Substitutions in a minibinder against a Pseudomonas DUF2513 domain-containing protein

The surface covered by the binder on this Pseudomonas DUF2513 domain-containing protein comprised two helices, the loop between them, and a pair of strands joined by a second loop. Acidic side chains were scattered across it, among several hydrophobic ones. All structures and binding changes described here were predicted by computation, and none was measured.

Target sequence: MKRDNKLVFDVLAFIESTDTTYGPTLSEVLQAICSQRGVREGGDAEEVLIDRIIYHLDILETGNLVTQSADDMCDNDPEQIYYQLTWTGHDQLDALRMAGGFR

Starting binder, 86 residues: GLRRLMRRLERLIEEALEENSPWVAFYVARRFLKRFGLEPEGGSPEFSEFLRRNRPSREEVKRYLLNFFRNYLEAYEERERRRRAQ

Structure prediction before any mutation:
């Protein structure tokens, strides 16, 4: 699967926009991007997009642009997977804004 | 135990289905299992067919996903029991 800079931007920007200590959940990321792209709920196009979002979350994590938090939380977090930007993730998002004109 | 893990998975699927599509719930559940070292493979074509053919209610989607993922959680709990018995 080929890396998509527009999708990278959308994902990083959404994680940054989330005003919680732990960041958004996986569900929240998937729902937000699918809603932004206007894909039909329950259809094959949505499944394809979700698969691509998850691929990008995985490579962002291996690239140390985001971290996944589940095992470090105390209460009901074992059921949820949360995403936070790393310092480098913030820098990359800032760079994309300046270079790409995404906003 | 398995019963507690199944309840946790059920709650996660319910929450995903409240605000999101069946596909979000499918992938969220799959990611939950990955935390236990399980790598559920396949199921997407079959789930796509289930959605198309049955036009299931939210409850039917939940039951489908719980049945599909239960075998993976059973295998995990069995391995954990054996490890602790050593």
């Amino acid at each position: 699967m080929k890396r998509d800079n527009k999708l990278v931007f959308d994902v990083l920007a959404f994680i940054e926009s989330t005003d919680t200590t732990y960041g958004p959940t996986l569900s929240e990321v998937l729902q937000a991007i699918c809603s932004q792209r206007g894909v039909r709920e329950g259809g094959d196009a949505e499944e394809v997009l979700i698969d691509r979002i998850i691929y990008h979350l995985d490579i962002l994590e291996t690239g140390n642009l985001v971290t996944q938090s589940a095992d470090d939380m105390c209460d009901n977090d074992p059921e949820q997977i949360y995403y936070q930007l790393t310092w480098t993730g913030h820098d990359q998002l800032d760079a994309l804004r300046m270079a790409g004109g995404f906003r | 135990g398995l019963r507690r893990l199944m309840r946790r998975l059920e709650r996660l699927i319910e929450e995903a289905l409240e605000e999101n599509s069946p596909w979000v719930a499918f992938y969220v559940a799959r990611r939950f299992l990955k935390r236990f070292g399980l790598e559920p493979e396949g199921g997407s074509p079959e789930f796509s067919e289930f959605l198309r053919r049955n036009r299931p209610s939210r409850e039917e989607v939940k039951r489908y996903l719980l049945n599909f993922f239960r075998n993976y959680l059973e295998a995990y709990e069995e391995r954990e029991r054996r490890r602790r018995a050593q």

The binder lay on this surface mainly through its second helix, with further contacts from its first and third. Each variant was made from the best design up to that point, called the working design, and compared with it.

The binder substitution p.Phe32Arg ranked far lower than the starting design. Phe32, in the second helix, had only grazed target Pro78, Glu79 and Ile81, yet with arginine no reliable pose was found. A nearby target carboxylate was apparently not enough to accommodate a flexible cation in place of the ring.

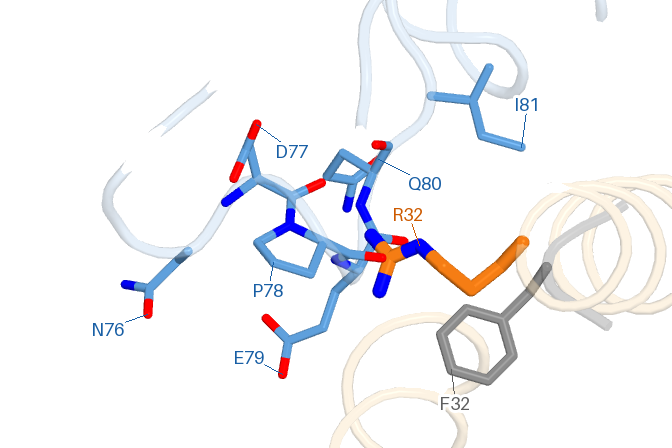
Binder p.Phe32Arg laid onto the earlier pose near target Pro78, Glu79 and Ile81, with the old side chain gray, the new one orange and target residues blue. In every panel, a dashed line is a polar contact in that particular model; a bond that most other predictions lack is treated as absent in the text.

With p.Asn20Trp, computed binding went down sharply. Asn20, in the loop preceding the second helix, had rested against target Gln31. The variant could not be placed with confidence, perhaps because the bulky indole did not suit this turn.

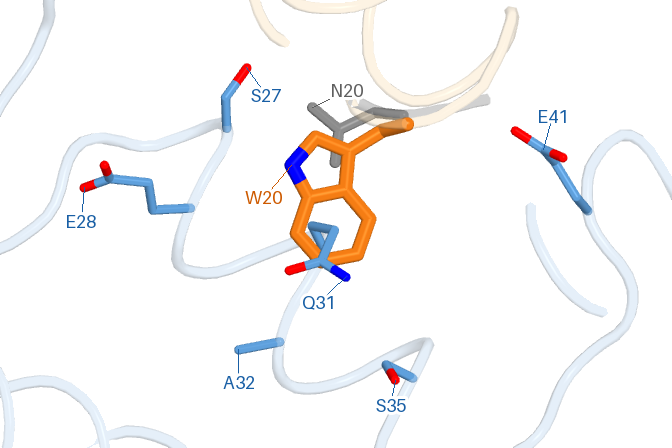
Binder p.Asn20Trp laid onto the earlier pose near target Ser27, Gln31 and Glu41.

The p.Phe32Trp variant was expected to enhance affinity and became the working design. Where phenylalanine had made only glancing contact, tryptophan lay against target Glu79 and hydrogen-bonded to it. The indole probably suited this loop because it preserved an aromatic face while adding a hydrogen-bond donor.

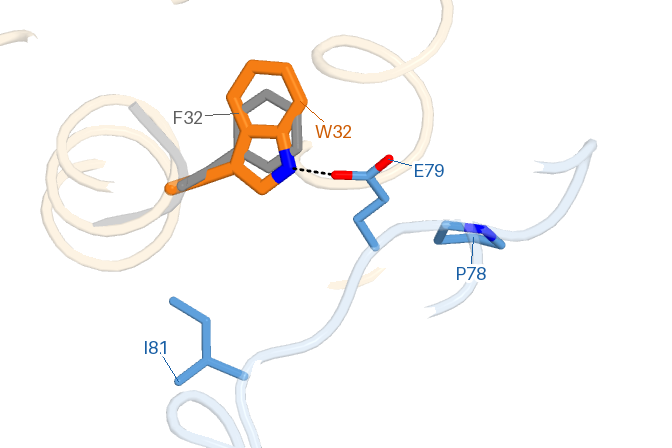
Binder p.Phe32Trp beside target Pro78, Glu79 and Ile81.

The modelled interaction became much weaker with p.Tyr27Phe. Tyr27, in the second helix, had hydrogen-bonded to target Glu47 and packed against Glu47, Ile50 and Ile54. Phenylalanine lacked that bond and traded Ile54 for Asp51. The pose moved, and binder Arg8 and Glu15 lost target Glu79 and Gln80, respectively, suggesting that the hydroxyl had helped position the ring.

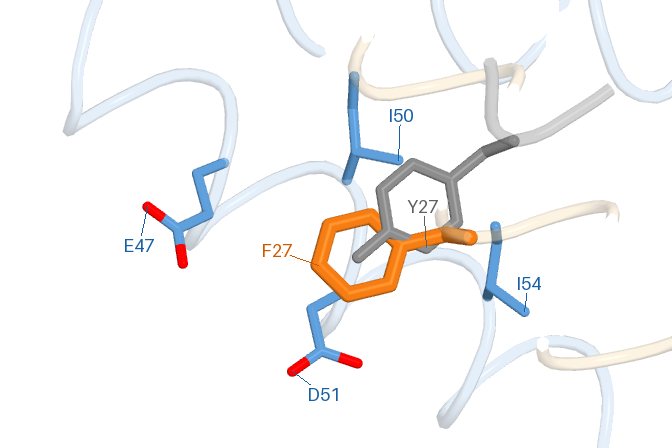
Binder p.Tyr27Phe among target Glu47, Ile50, Asp51 and Ile54.

The p.Val28Ile variant scored far below the working design. Both side chains touched target Leu26 and Ser27. Elsewhere, binder Asn20 replaced Val24 as a partner of Ser27, and the salt bridge from binder Arg52 to target Asp44 disappeared. The site may have been too tight for an extra carbon, although the contacts hardly explained so large a drop.

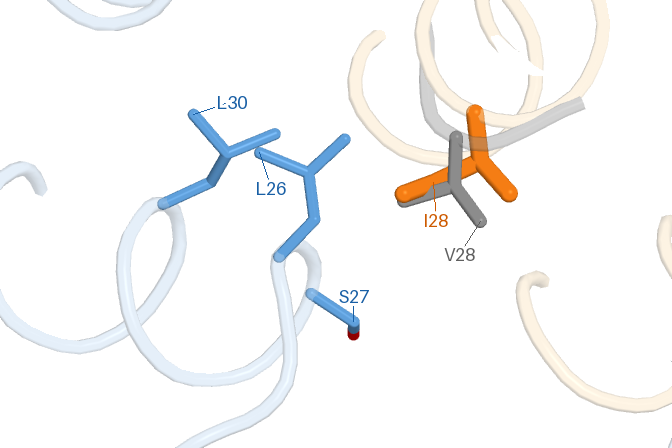
Binder p.Val28Ile beside target Leu26, Ser27 and Leu30.

In the first helix, p.Arg8His was expected to reduce affinity. Arginine had formed a salt bridge with target Glu79, whereas histidine lay against Met73 and Cys74. The shorter, mostly neutral side chain presumably could not replace the charge pairing.

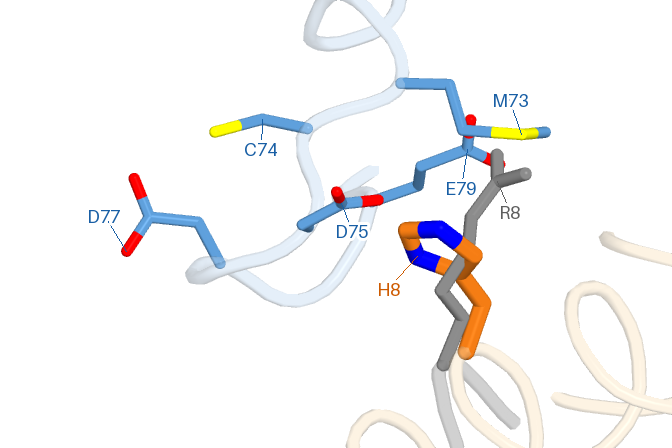
Binder p.Arg8His near target Met73, Cys74 and Glu79.

Computed binding went down with p.Arg11Gln. Neither residue made a persistent target contact in this background, though binder Arg52 lost its salt bridge to target Asp44. Local contacts gave no explanation, but removing a positive charge near an acidic loop may have mattered.

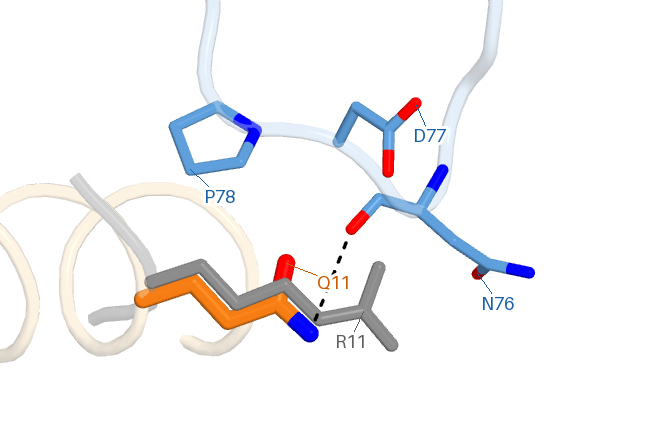
Binder p.Arg11Gln near target Asn76, Asp77 and Pro78.

The p.Phe36Lys variant ranked higher and was carried forward. Phe36, in the second helix, had no consistent partner, whereas lysine formed a salt bridge with target Glu79. Binder Leu12 and Trp32 also gained contact with target Pro78, and binder Arg8 hydrogen-bonded to the backbone of target Asp77. An idle hydrophobic residue had thus become a complementary charge, the likely source of the gain.

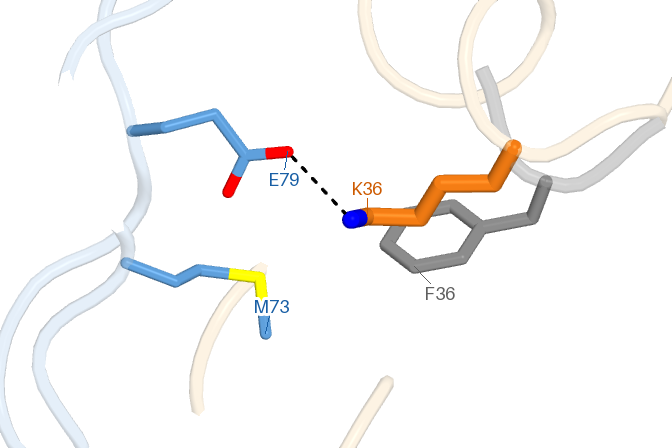
Binder p.Phe36Lys near target Met73 and Glu79.

With p.Trp32Lys, the modelled interaction weakened greatly, and no dependable pose emerged. Tryptophan had covered target Pro78 and Glu79 and hydrogen-bonded to Glu79, including its backbone. Together with the arginine result, this suggested that position 32 needed an aromatic ring rather than a positive charge.

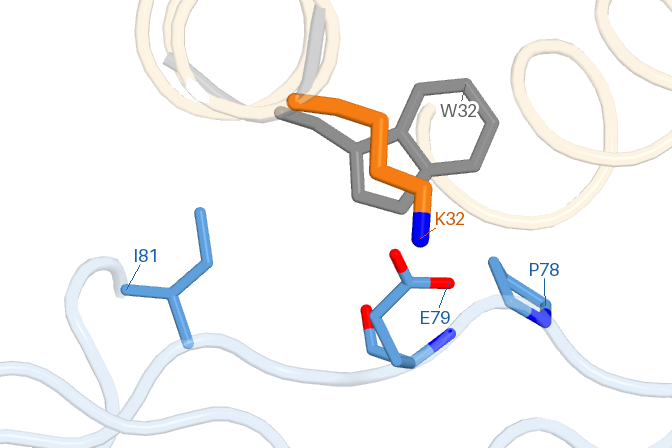
Binder p.Trp32Lys laid onto the earlier pose near target Pro78, Glu79 and Ile81.

The charge reversal p.Arg8Glu ranked far lower and left the binding mode unresolved. Arg8 had engaged the backbone of target Asp77 and the carboxylate of Glu79. Glutamate could supply neither interaction and was probably repelled, consistent with its faring worse than histidine.

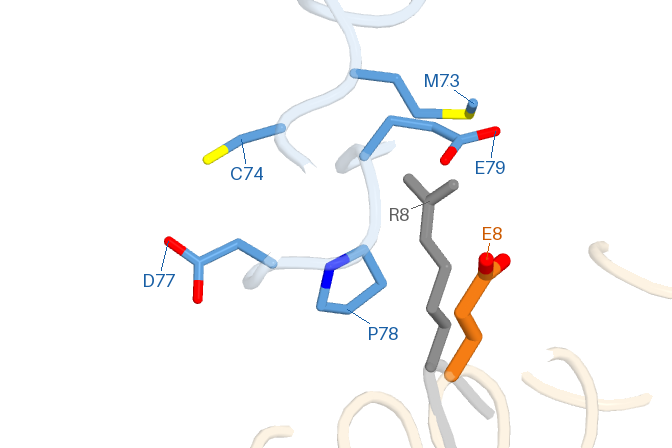
Binder p.Arg8Glu laid onto the earlier pose near target Asp77, Pro78 and Glu79.

The p.Tyr27Val variant scored below the working design. Valine kept the contacts with target Ile50 and Ile54 but lost those with Glu47 and Asp51, and binder Trp23 disengaged from target Gly42. Both replacements of Tyr27 had removed its hydrogen bond, which supported a role for the hydroxyl. Valine's milder penalty might have reflected the retained Ile54 contact, though the backgrounds differed.

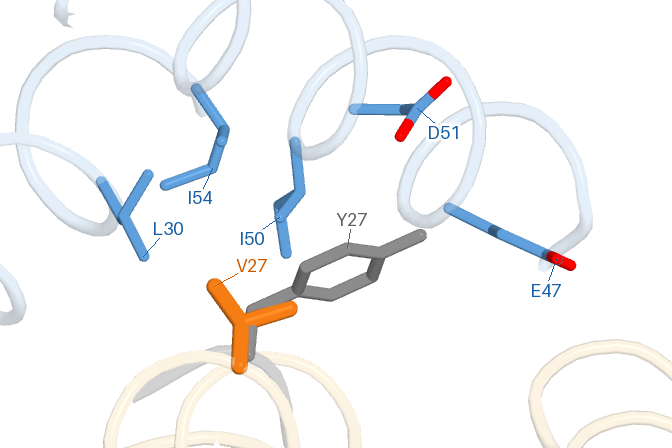
Binder p.Tyr27Val among target Glu47, Ile50, Asp51 and Ile54.

In the second helix, p.Arg35Leu was expected to reduce affinity. Leucine still touched target Gln68 and Ile81 on the strands but could not reproduce arginine's hydrogen bond to Gln68. Binder Trp32 also lost target Pro78. Hydrophobic contact alone seemed insufficient here.

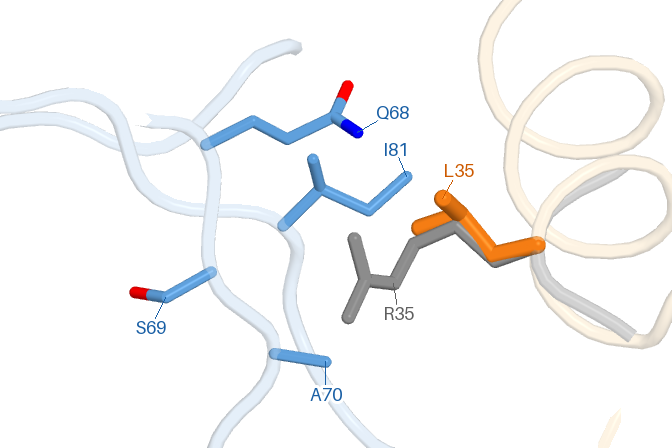
Binder p.Arg35Leu beside target Gln68, Ala70 and Ile81.

Computed binding fell steeply with p.Ser21His + p.Trp23Leu. Ser21, in the loop, had touched target Glu41 and hydrogen-bonded to Glu46, while Trp23, early in the second helix, had hydrogen-bonded to the backbone of target Gly42 and Gly43. Both replacements instead lay against Glu47 and Ile50 in a displaced pose, and binder Arg8 lost its salt bridge. The missing hydrogen bonds had plausibly anchored this end, but the two effects could not be separated.

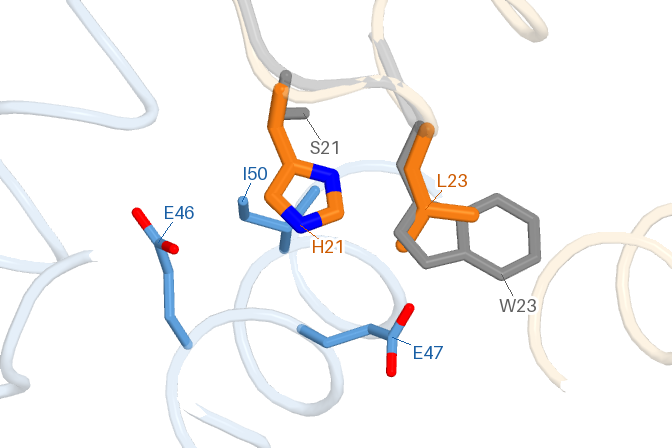
Binder p.Ser21His + p.Trp23Leu near target Glu46, Glu47 and Ile50, with the old binder laid onto the new pose.

The p.Lys36Ile + p.Ser48His variant scored far below the working design. Isoleucine gave up the salt bridge with target Glu79 and found no lasting partner. In the third helix, histidine only brushed target Asp44 and Glu47, where serine had hydrogen-bonded to Asp44. Either substitution could have contributed, although the earlier gain with Lys36 made its removal a likely factor.

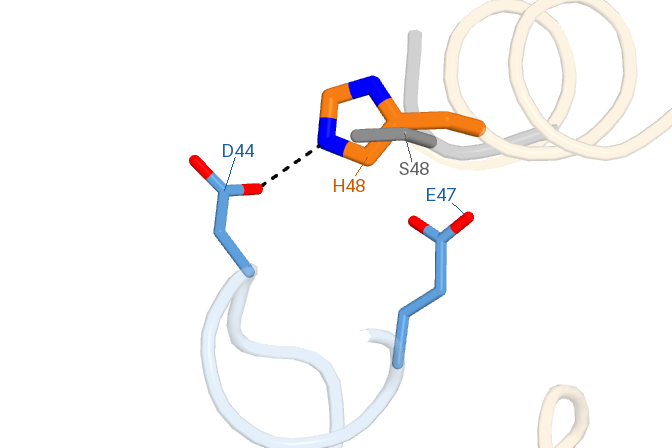
Binder p.Ser48His beside target Asp44 and Glu47.

With p.Ala16Leu + p.Arg31Tyr, the modelled interaction became stronger, and both substitutions entered the working design. Leu16, in the first helix, just reached target Ser27, where alanine had made no regular contact. Arg31, in the second helix, had touched target Leu26 and Ile81 and formed a salt bridge with Asp58. Tyrosine retained that packing, extended it to Ile54 and Asp58, and hydrogen-bonded to Asp58 and Gln68, while binder Lys34 took over the salt bridge. A ring with a polar tip appeared to suit this mixed patch, but neither substitution was tested alone.

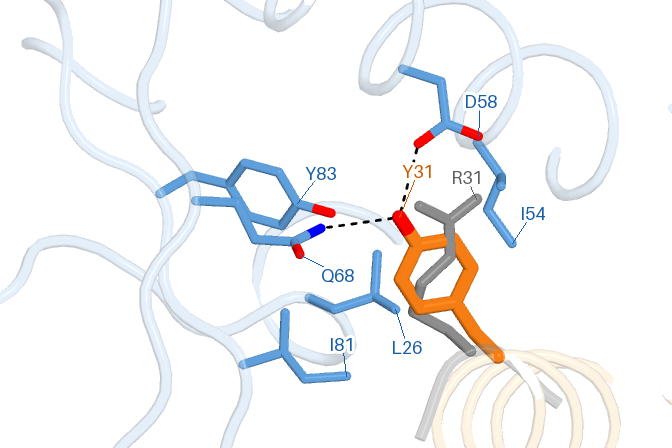
Binder p.Arg31Tyr among target Leu26, Ile54, Asp58, Gln68 and Ile81.

The p.Arg11Ile + p.Val28Lys variant was expected to reduce affinity greatly and yielded no trustworthy pose. By this stage Arg11 had a hydrogen bond to the backbone of target Asn76, a salt bridge with Asp77 and contact with Pro78. Isoleucine could form neither polar interaction, and lysine put a long, charged side chain where Val28 had met target Leu26 and Ser27. Both positions had already proved sensitive, so either could have been responsible.

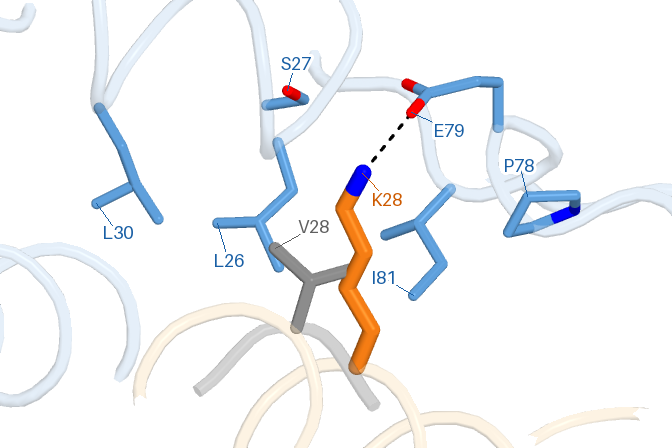
Binder p.Val28Lys laid onto the earlier pose near target Leu26, Ser27 and Leu30.

Computed binding stayed about the same with p.Ser48Met, which was not retained. Methionine exchanged serine's hydrogen bond to target Asp44 for packing against Asp44 and Glu47. The bond therefore seemed replaceable, which pointed to Lys36 loss or to histidine itself in the earlier pair.

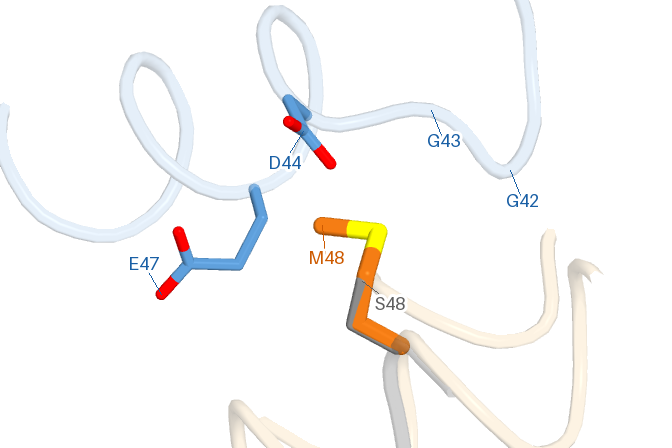
Binder p.Ser48Met beside target Asp44 and Glu47.

The best design overall carried p.Ala16Leu + p.Arg31Tyr + p.Phe32Trp + p.Phe36Lys. It ranked far higher than the starting design, and its interface was predicted with confidence.

Final binder: GLRRLMRRLERLIEELLEENSPWVAFYVARYWLKRKGLEPEGGSPEFSEFLRRNRPSREEVKRYLLNFFRNYLEAYEERERRRRAQ

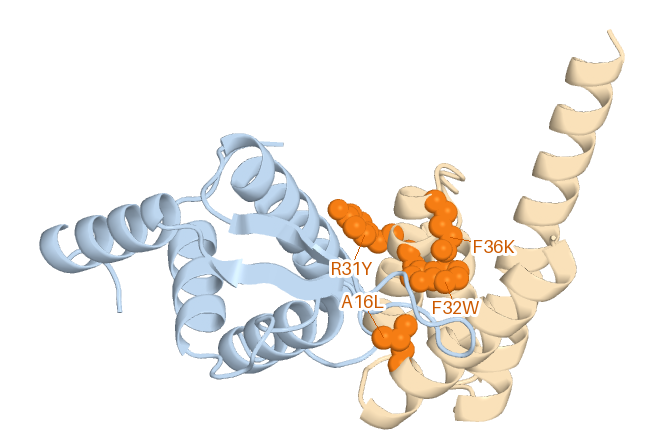
The final complex, with the target pale blue, the binder pale orange and side chains differing from the start shown as orange spheres.

The predictions favored aromatic side chains able to donate hydrogen bonds along the binder's second helix: Tyr27 against target Glu47, Ile50 and Ile54, and Trp32 against Pro78 and Glu79. Binder Tyr31, near target Asp58 and Gln68, and Trp23, at the Gly42 and Gly43 backbone, fitted this pattern, though each was changed only in a pair. Positive residues were preferred at binder positions 8, 11 and 36, facing the target's acidic Asp77 to Glu79 loop, as was arginine at 35 for target Gln68. Binder position 28 did best with compact valine, whereas 48 accepted serine or methionine. The predictions argued against an acid at binder position 8, bulky tryptophan at 20, loss of the tyrosine hydroxyl at 27, longer side chains at 28, and a cation in place of the ring at 32.